The target was a DUF6415 family natural product biosynthesis protein.

Target sequence: MDTPLGPEVLVGLLAKMHSWQPFDGDALLDDVAAALDDVAPEAEDIGELTARLSRHLVQLVHIAAAVQAERPDECIARLLAWARPLADAELPADRRESVGHVRRIGWAVDGLLERLVETRSLRAAA

Starting antibody Fv, numbered sequentially along each chain: VH: QVQLVQSGAEVKKPGASVKVSCKAFGYIFLLSFIHWVRQAPGQGLEWVGWIKPYSGTTNYAQKFQGRVTMTRDTSISTAYMELSRLRSDDTAVYYCARANPGFPAFDIWGQGTMVTVSS VL: DIQMTQSPSSVSASVGDRVTIACRASESVNGWFNWYQQRPGKAPQLLIYAASLLQSGVPSRFSGSGSGTDFTLTINSLQPEDFATYYCQQVWDLPFTFGGGTKLEIK

The two are predicted to dock like this:
């Protein structure tokens, strides 16, 4: 049975995973939570949130690609295939479409994060 | 092995509440969304909502807003769904499911919890 | 909400047959789309995710195709264990919604 991770432990693992490029785990987790919250972001806030999430996504894509080059993983390969188009997409003008777009970016960021943590968790079990 | 184990069947009267538990095994509970889906007898599947265990962030289908509460206890890797002000048409099997990393596809399902609401 | 319309609602087929099940979304879901199998008395099981990707452990006789609004599940060379109900699901926008199901029965 896997040991549950607390929020502070998860943030610490994220920081250790990015030794060659600084990574703000708190900011990433806060932005994911905002994108996926039951209450949609306000119209005036959604553009800035999308921009921050896109930057997180680009950072995670770069880290995942480097990990992939050393140790290929099929799950990471599929996540990268989904994440790259989202990183390049423009925010739709329509309110409902823009909320859906930011949530999908949040899913992609969360998924890359989860897989990178899972890979590190196996190495850290020693 | 990865699995979700749910609490046992419940029989309730209209107006009562029910709280169903879903205990996770074999993966990092904090990182994967837990979704709740229900199925009335002889009917299809209906999404109720999700919880992200790390943050406790929830999202509920509008139909259930105000009557459903999803929570979790991270110390025992368990998610909960509570449905209040029960009606006879809430009679259903309630499933919890894990969303696979990176894509919202429910790759692991609990065995289901039958909730019967009868007068 | 995005409505998902499955057809047919039921189909009778024999072991060895090829079966095609269709699902139409009321608006584009851009491949954010899944198929599930549910045997009687059991929880659903994921078959296909992201429109066309086979879940681990699913036999290659299952395939998914489509994009936008029109999606198809194909089962080649039916086996006895394939007689079940099949559900499509969109995950493009909230609330996530399922199709009404297609019951596949032995002829």
């Amino acid at each position: 049975m896997d040991t549950p991770l607390g929020p502070e432990v998860l943030v610490g693992l994220l920081a250790k995973m990015h030794s060659w490029q600084p990574f703000d785990g708190d900011a990433l987790l806060d932005d994911v939570a905002a994108a996926l919250d039951d209450v949609a972001p306000e119209a005036e806030d959604i553009g800035e949130l999308t921009a921050r999430l896109s930057r997180h996504l680009v950072q995670l894509v770069h880290i995942a690609a480097a990990v992939q080059a050393e140790r290929p993983d099929e799950c990471i390969a599929r996540l990268l295939a989904w994440a790259r188009p989202l990183a390049d997409a423009e925010l739709p003008a329509d309110r409902r479409e823009s909320v859906g777009h930011v949530r999908r970016i949040g899913w992609a960021v969360d998924g890359l994060l989860e897989r990178l943590v899972e890979t590190r968790s196996l190495r850290a079990a020693a | 092995q990865v699995q979700l184990v749910q609490s046992g069947a419940e029989v309730k009267k209209p107006g009562a509440s029910v709280k169903v538990s879903c205990k996770a095994f074999g993966y990092i509970f904090l990182l994967s969304f837990i979704h709740w889906v229900r199925q009335a007898p002889g009917q299809g599947l209906e999404w109720v909502g999700w919880i992200k265990p790390y943050s406790g962030t929830t999202n509920y289908a509008q139909k259930f807003q105000g009557r459903v509460t999803m929570t979790r206890d991270t110390s025992i890797s368990t998610a909960y769904m509570e449905l209040s002000r029960l009606r006879s048409d809430d009679t259903a099997v309630y499933y919890c499911a894990r969303a696979n990393p990176g894509f919202p596809a429910f790759d692991i399902w609990g065995q289901g919890t039958m909730v019967t609401v009868s007068s | 909400d995005i409505q998902m319309t499955q057809s047919p609602s039921s189909v009778s087929a024999s072991v060895g047959d090829r079966v095609t099940i269709a699902c139409r979304a009321s608006e584009s879901v851009n491949g954010w789309f899944n198929w599930y199998q549910q045997r009687p008395g059991k929880a659903p099981q994921l078959l296909i995710y992201a429109a066309s990707l086979l879940q681990s452990g699913v036999p290659s006789r299952f395939s998914g195709s489509g994009s936008g609004t029109d999606f198809t599940l194909t089962i080649n060379s039916l086996q006895p264990e394939d007689f079940a109900t099949y559900y499509c699901q969109q995950v493009w926008d909230l609330p996530f919604t399922f199709g009404g199901g297609t019951k596949l029965e032995i002829k």

All structures and binding effects described here were predicted by computation, and none was measured experimentally.

## Trial 1: Heavy-chain L31D

Predicted binding was weaker with heavy-chain L31D, in CDR-H1. The leucine had rested against target L10, E114 and V117, whereas the aspartate variant could not be placed reliably. A negative charge probably fit poorly between hydrophobic side chains and a glutamate. The starting sequence remained the working design.

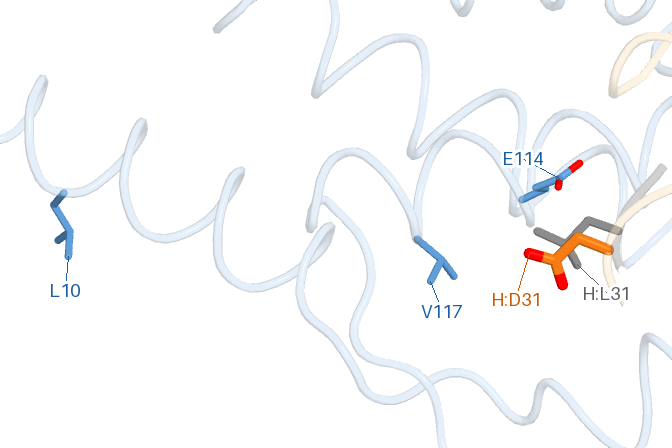
Heavy-chain L31D near target L10, E114 and V117, with the old side chain gray, the new one orange and target residues blue. Only one of the repeated predictions is pictured each time, with dashes for its possible hydrogen bonds; the description keeps to bonds found in a majority of the models.

## Trial 2: Heavy-chain L30T and F33H

Together, the heavy-chain CDR-H1 edits L30T and F33H were computed to be unfavorable, and neither was kept. Heavy-chain L30 had touched target L5 and G6, while heavy-chain F33 lay against target L36 and W107. More polar replacements may have weakened that packing, but the variant gave no dependable structure to check.

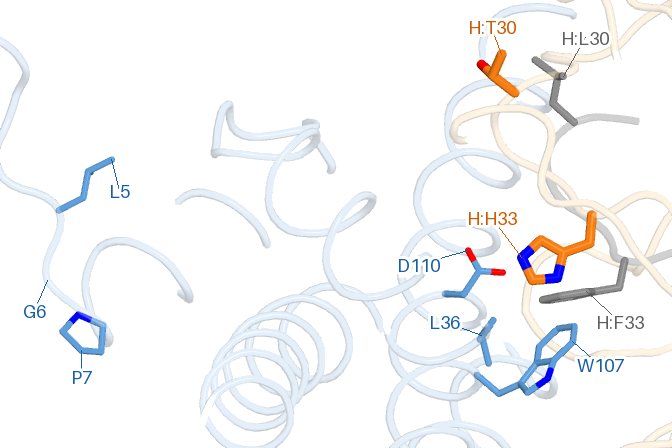
Heavy-chain L30T and F33H with target L5, G6, L36 and W107.

## Trial 3: Heavy-chain S32K

Heavy-chain S32K, also in CDR-H1, increased predicted affinity. Serine had formed a hydrogen bond with target E114. The longer, positively charged lysine made salt bridges to both E114 and E118, a plausible source of the gain in this design. The edit entered the working design.

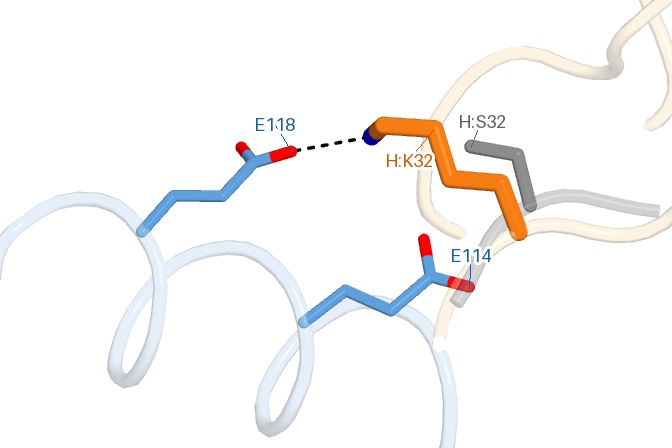
Heavy-chain S32K beside target E114 and E118.

## Trial 4: Heavy-chain K52R and P104V

Combining heavy-chain K52R in CDR-H2 with P104V in CDR-H3 made the antibody far less likely to bind, by the model. The lysine had formed a salt bridge with target D110, and the proline had sat against target W107. Arginine preserves charge and valine is still nonpolar, but both change shape. With no trustworthy pose, the cause stayed unresolved, and both edits were dropped.

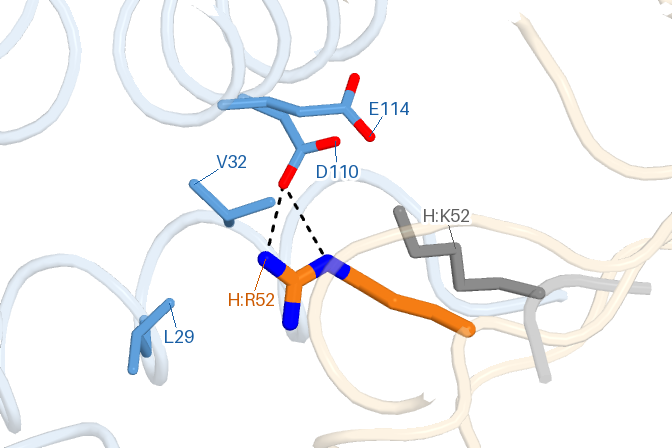
Heavy-chain K52R with target L29, V32, D110 and E114.

## Trial 5: Light-chain F96L

Predicted affinity decreased with light-chain F96L, in CDR-L3. Phenylalanine had only grazed target W107, and leucine made no lasting contact. A salt bridge between light-chain D93 and target R103 also disappeared, so the aromatic ring may have helped position its loop. The phenylalanine stayed.

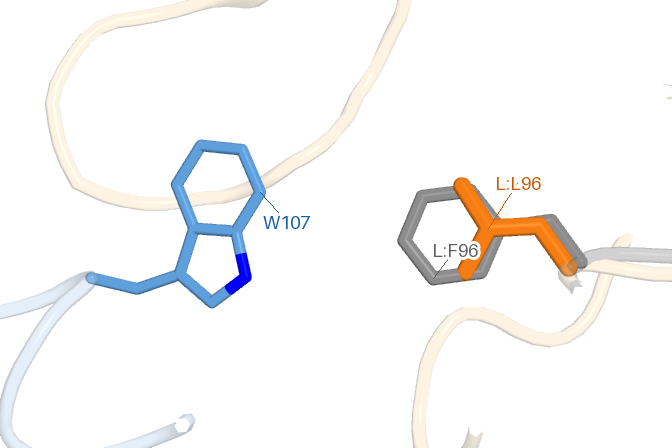
Light-chain F96L near target W107.

## Trial 6: Heavy-chain G102I

Heavy-chain G102I, in CDR-H3, was computed to be strongly unfavorable and was discarded. Glycine had made faint contact with target L79, W107, A108 and G111, and the model could not settle on a position for the variant. The likeliest reading was that the loop ran too close to the target's helices to admit a branched side chain.

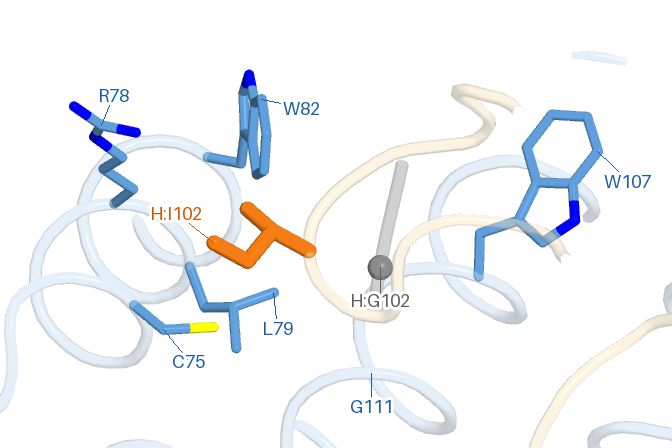
Heavy-chain G102I laid onto the earlier design's pose, among target L79, W82, W107 and G111.

## Trial 7: Heavy-chain P101G

One position earlier in CDR-H3, heavy-chain P101G strengthened predicted binding. Proline had brushed target C75, L79, W82, G111 and E114, whereas glycine hydrogen-bonded to E114 through its backbone. Heavy-chain G102 also gained a backbone-to-backbone hydrogen bond with target W107, and heavy-chain T57 reached target L36.

Glycine has the backbone NH that proline lacks, and its flexibility may have let the loop seat better. The edit was carried forward.

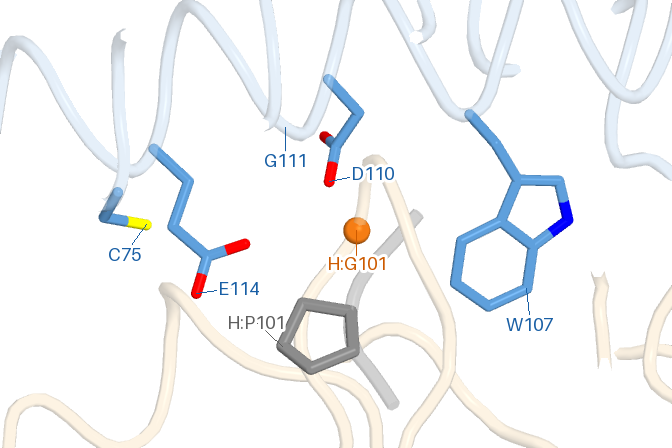
Heavy-chain P101G with target C75, W107, G111 and E114.

## Trial 8: Heavy-chain T57V and P104Q

With heavy-chain T57V in CDR-H2 and P104Q in CDR-H3, predicted affinity increased greatly. Threonine had contacted target L36 and D37, while valine touched just L36, a natural partner for a nonpolar side chain. Glutamine lay against target W107, as proline had.

Elsewhere, heavy-chain K52 met target L36, and heavy-chain N59 and N100 gained hydrogen bonds to target D38 and the G111 backbone, respectively. Contacts lost included heavy-chain F33 with target W107 and the heavy-chain G101 bond to target E114. The benefit may have come from this wider rearrangement, and it could not be assigned to either edit alone. Both joined the working design.

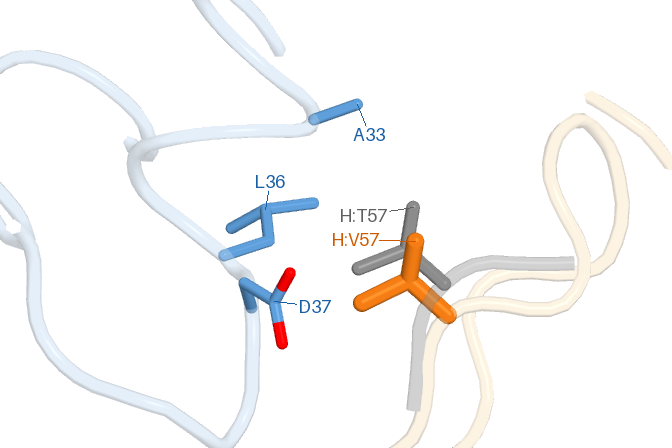
Heavy-chain T57V beside target A33, L36 and D37.

## Trial 9: Heavy-chain N100L and light-chain Y49F

Heavy-chain N100L in CDR-H3, paired with light-chain Y49F in the framework, weakened predicted binding. Asparagine had hydrogen-bonded to target E114 and the G111 backbone, but leucine only skimmed E114. Phenylalanine traded tyrosine's hydrogen bond to target R78 for contact with C75. Each edit removed a polar group that had a partner, so either could have been costly. Neither was retained.

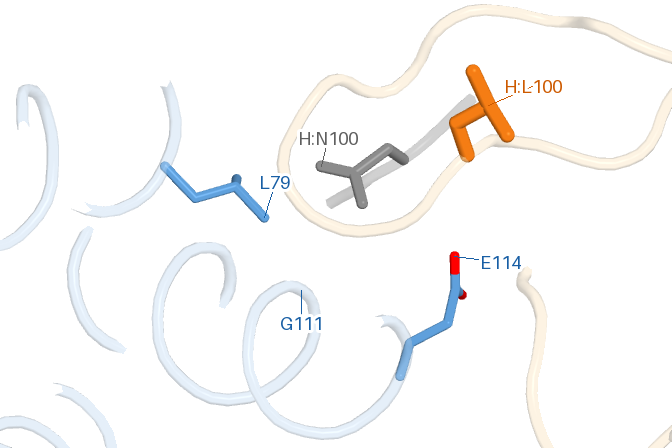
Heavy-chain N100L with target L79, G111 and E114.

## Trial 10: Light-chain W32Y

Light-chain W32Y, in CDR-L1, left predicted affinity about the same. Tryptophan had spread across target W82, L86, R104 and W107, and tyrosine kept all but L86. A smaller aromatic ring seemed sufficient, although contacts also shifted elsewhere. The working design kept tryptophan.

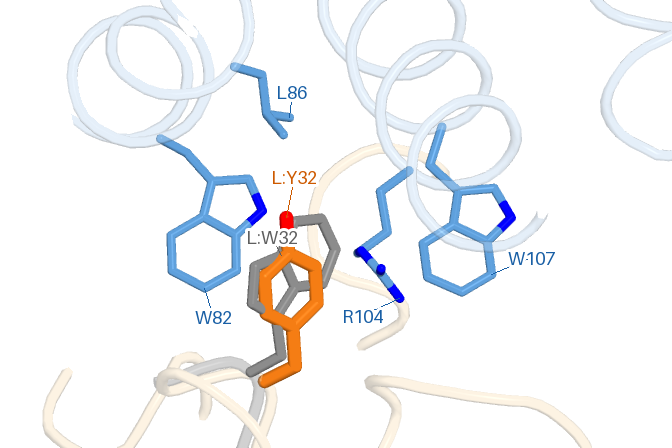
Light-chain W32Y among target W82, L86, R104 and W107.

## Trial 11: Heavy-chain Q104G and light-chain N30D

Predicted binding became much weaker with heavy-chain Q104G in CDR-H3 and light-chain N30D in CDR-L1. Glycine preserved little of glutamine's contact with target W107, and aspartate lost asparagine's slight touch on target W82. Heavy-chain N100 also lost its hydrogen bonds to target G111 and E114. Removing the glutamine may have unsettled CDR-H3, though the light-chain edit could have contributed. Both were rejected.

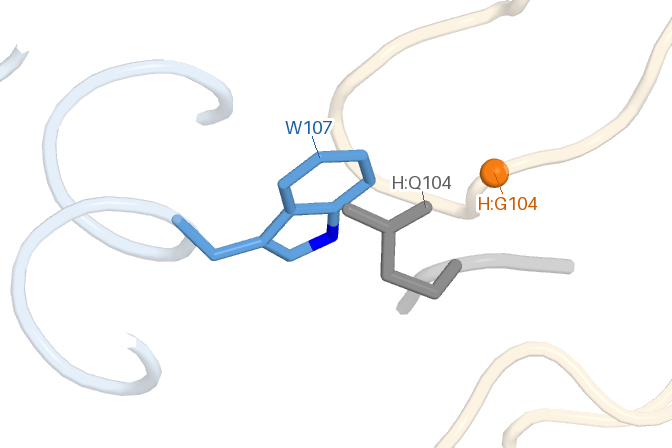
Heavy-chain Q104G beside target W107.

## Trial 12: Heavy-chain Y54V

In CDR-H2, heavy-chain Y54V was computed to be roughly neutral. Tyrosine had leaned on target L29, while valine found no consistent partner. Salt bridges from light-chain E27 and D93 to target R96 vanished too, suggesting that these contacts mattered little. The working design was unchanged.

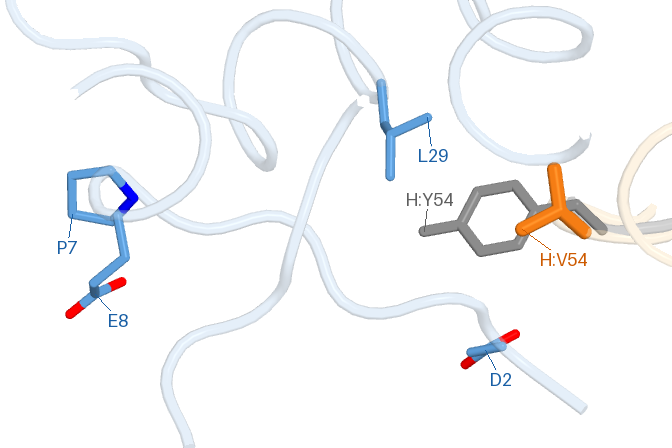
Heavy-chain Y54V with target D2, P7, E8 and L29.

## Trial 13: Light-chain L54Y

By the model, light-chain L54Y in CDR-L2 made binding less likely. Leucine had scarcely reached target R78, and tyrosine held no stable contact, so the local contacts did not explain the result. The effect may have been indirect, since heavy-chain N100 again lost its hydrogen bonds to target G111 and E114. The leucine stayed.

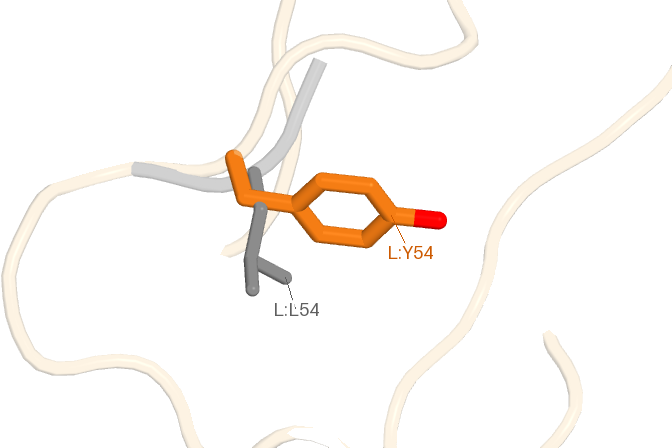
Light-chain L54Y, with the old binder laid onto the new pose and no target residue close enough to draw.

## Trial 14: Heavy-chain N100L and light-chain F96W

Pairing heavy-chain N100L in CDR-H3 with light-chain F96W in CDR-L3 decreased predicted affinity. Tryptophan maintained phenylalanine's contact with target W107, but leucine replaced asparagine's hydrogen bonds with a glancing touch on target E114. This echoed trial 9 and cast suspicion on the leucine, although it was never tested alone. Both edits were set aside.

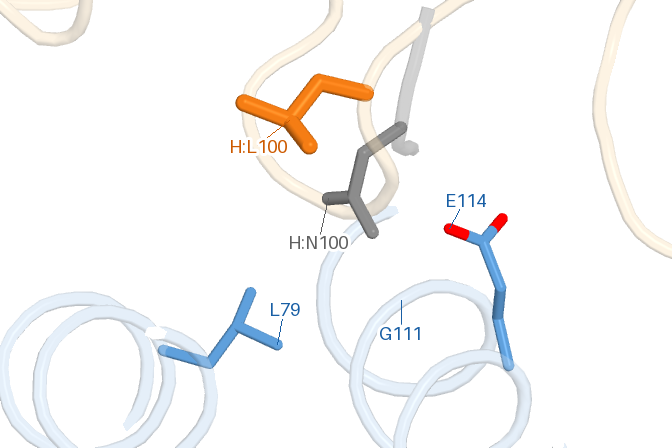
Heavy-chain N100L near target L79, G111 and E114.

## Trial 15: Heavy-chain K32S and light-chain W32Y

Predicted binding was essentially unchanged by heavy-chain K32S in CDR-H1 with light-chain W32Y in CDR-L1. Serine exchanged lysine's salt bridges for a hydrogen bond to target E114, and tyrosine kept target W82 and R104 while losing L86 and W107. Heavy-chain I28 gained contact with target E118, perhaps compensating. The lysine thus appeared dispensable in this setting, despite its earlier benefit. Neither edit was adopted.

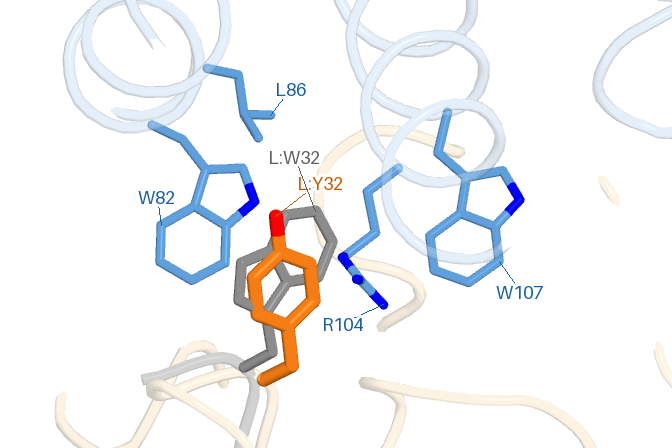
Light-chain W32Y with target W82, L86, R104 and W107.

## The design and its interface

The best design overall was the one from trial 8, carrying heavy-chain S32K, T57V, P101G and P104Q. Its predicted binding was far stronger than that of the starting antibody, and its interface was modelled with confidence.

Final sequence: VH: QVQLVQSGAEVKKPGASVKVSCKAFGYIFLLKFIHWVRQAPGQGLEWVGWIKPYSGVTNYAQKFQGRVTMTRDTSISTAYMELSRLRSDDTAVYYCARANGGFQAFDIWGQGTMVTVSS VL: DIQMTQSPSSVSASVGDRVTIACRASESVNGWFNWYQQRPGKAPQLLIYAASLLQSGVPSRFSGSGSGTDFTLTINSLQPEDFATYYCQQVWDLPFTFGGGTKLEIK

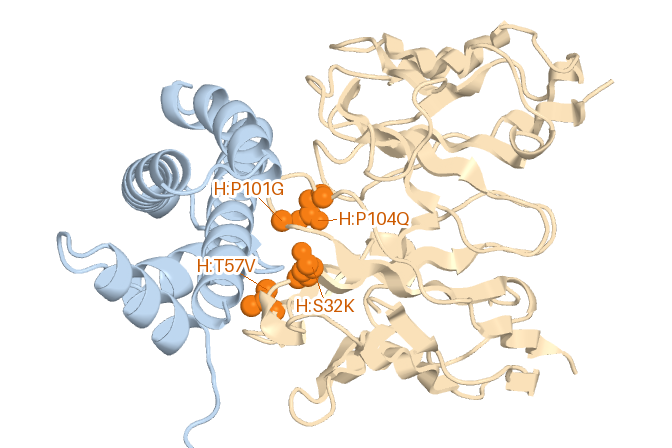
The whole final complex, with the target pale blue, the binder pale orange and side chains that differ from the start as orange spheres.

The predictions favored a CDR-H3 fitted closely against the target helices bearing W82, W107 and E114. On the heavy chain, that meant glycines at 101 and 102, with the aromatic F103 against target R78, L79 and W82. Paired edits also pointed to a hydrogen-bonding asparagine at heavy-chain 100 and glutamine at 104.

Around that loop, the favored design placed nonpolar heavy-chain L31 against target V117, and heavy-chain F33 and V57 against target L36. Heavy-chain K52 met target D110, while heavy-chain K32 met target E114 and E118, with a benefit that depended on context. On the light chain, the model accepted tryptophan or tyrosine at 32, beside target W82 and R104, and preferred phenylalanine to leucine at 96, beside target W107.

The predictions argued against aspartate at heavy-chain 31, proline at heavy-chain 101, bulk at heavy-chain 102 and tyrosine at light-chain 54. More tentatively, they disfavored removing the polar group at heavy-chain 100 or the side chain at heavy-chain 104.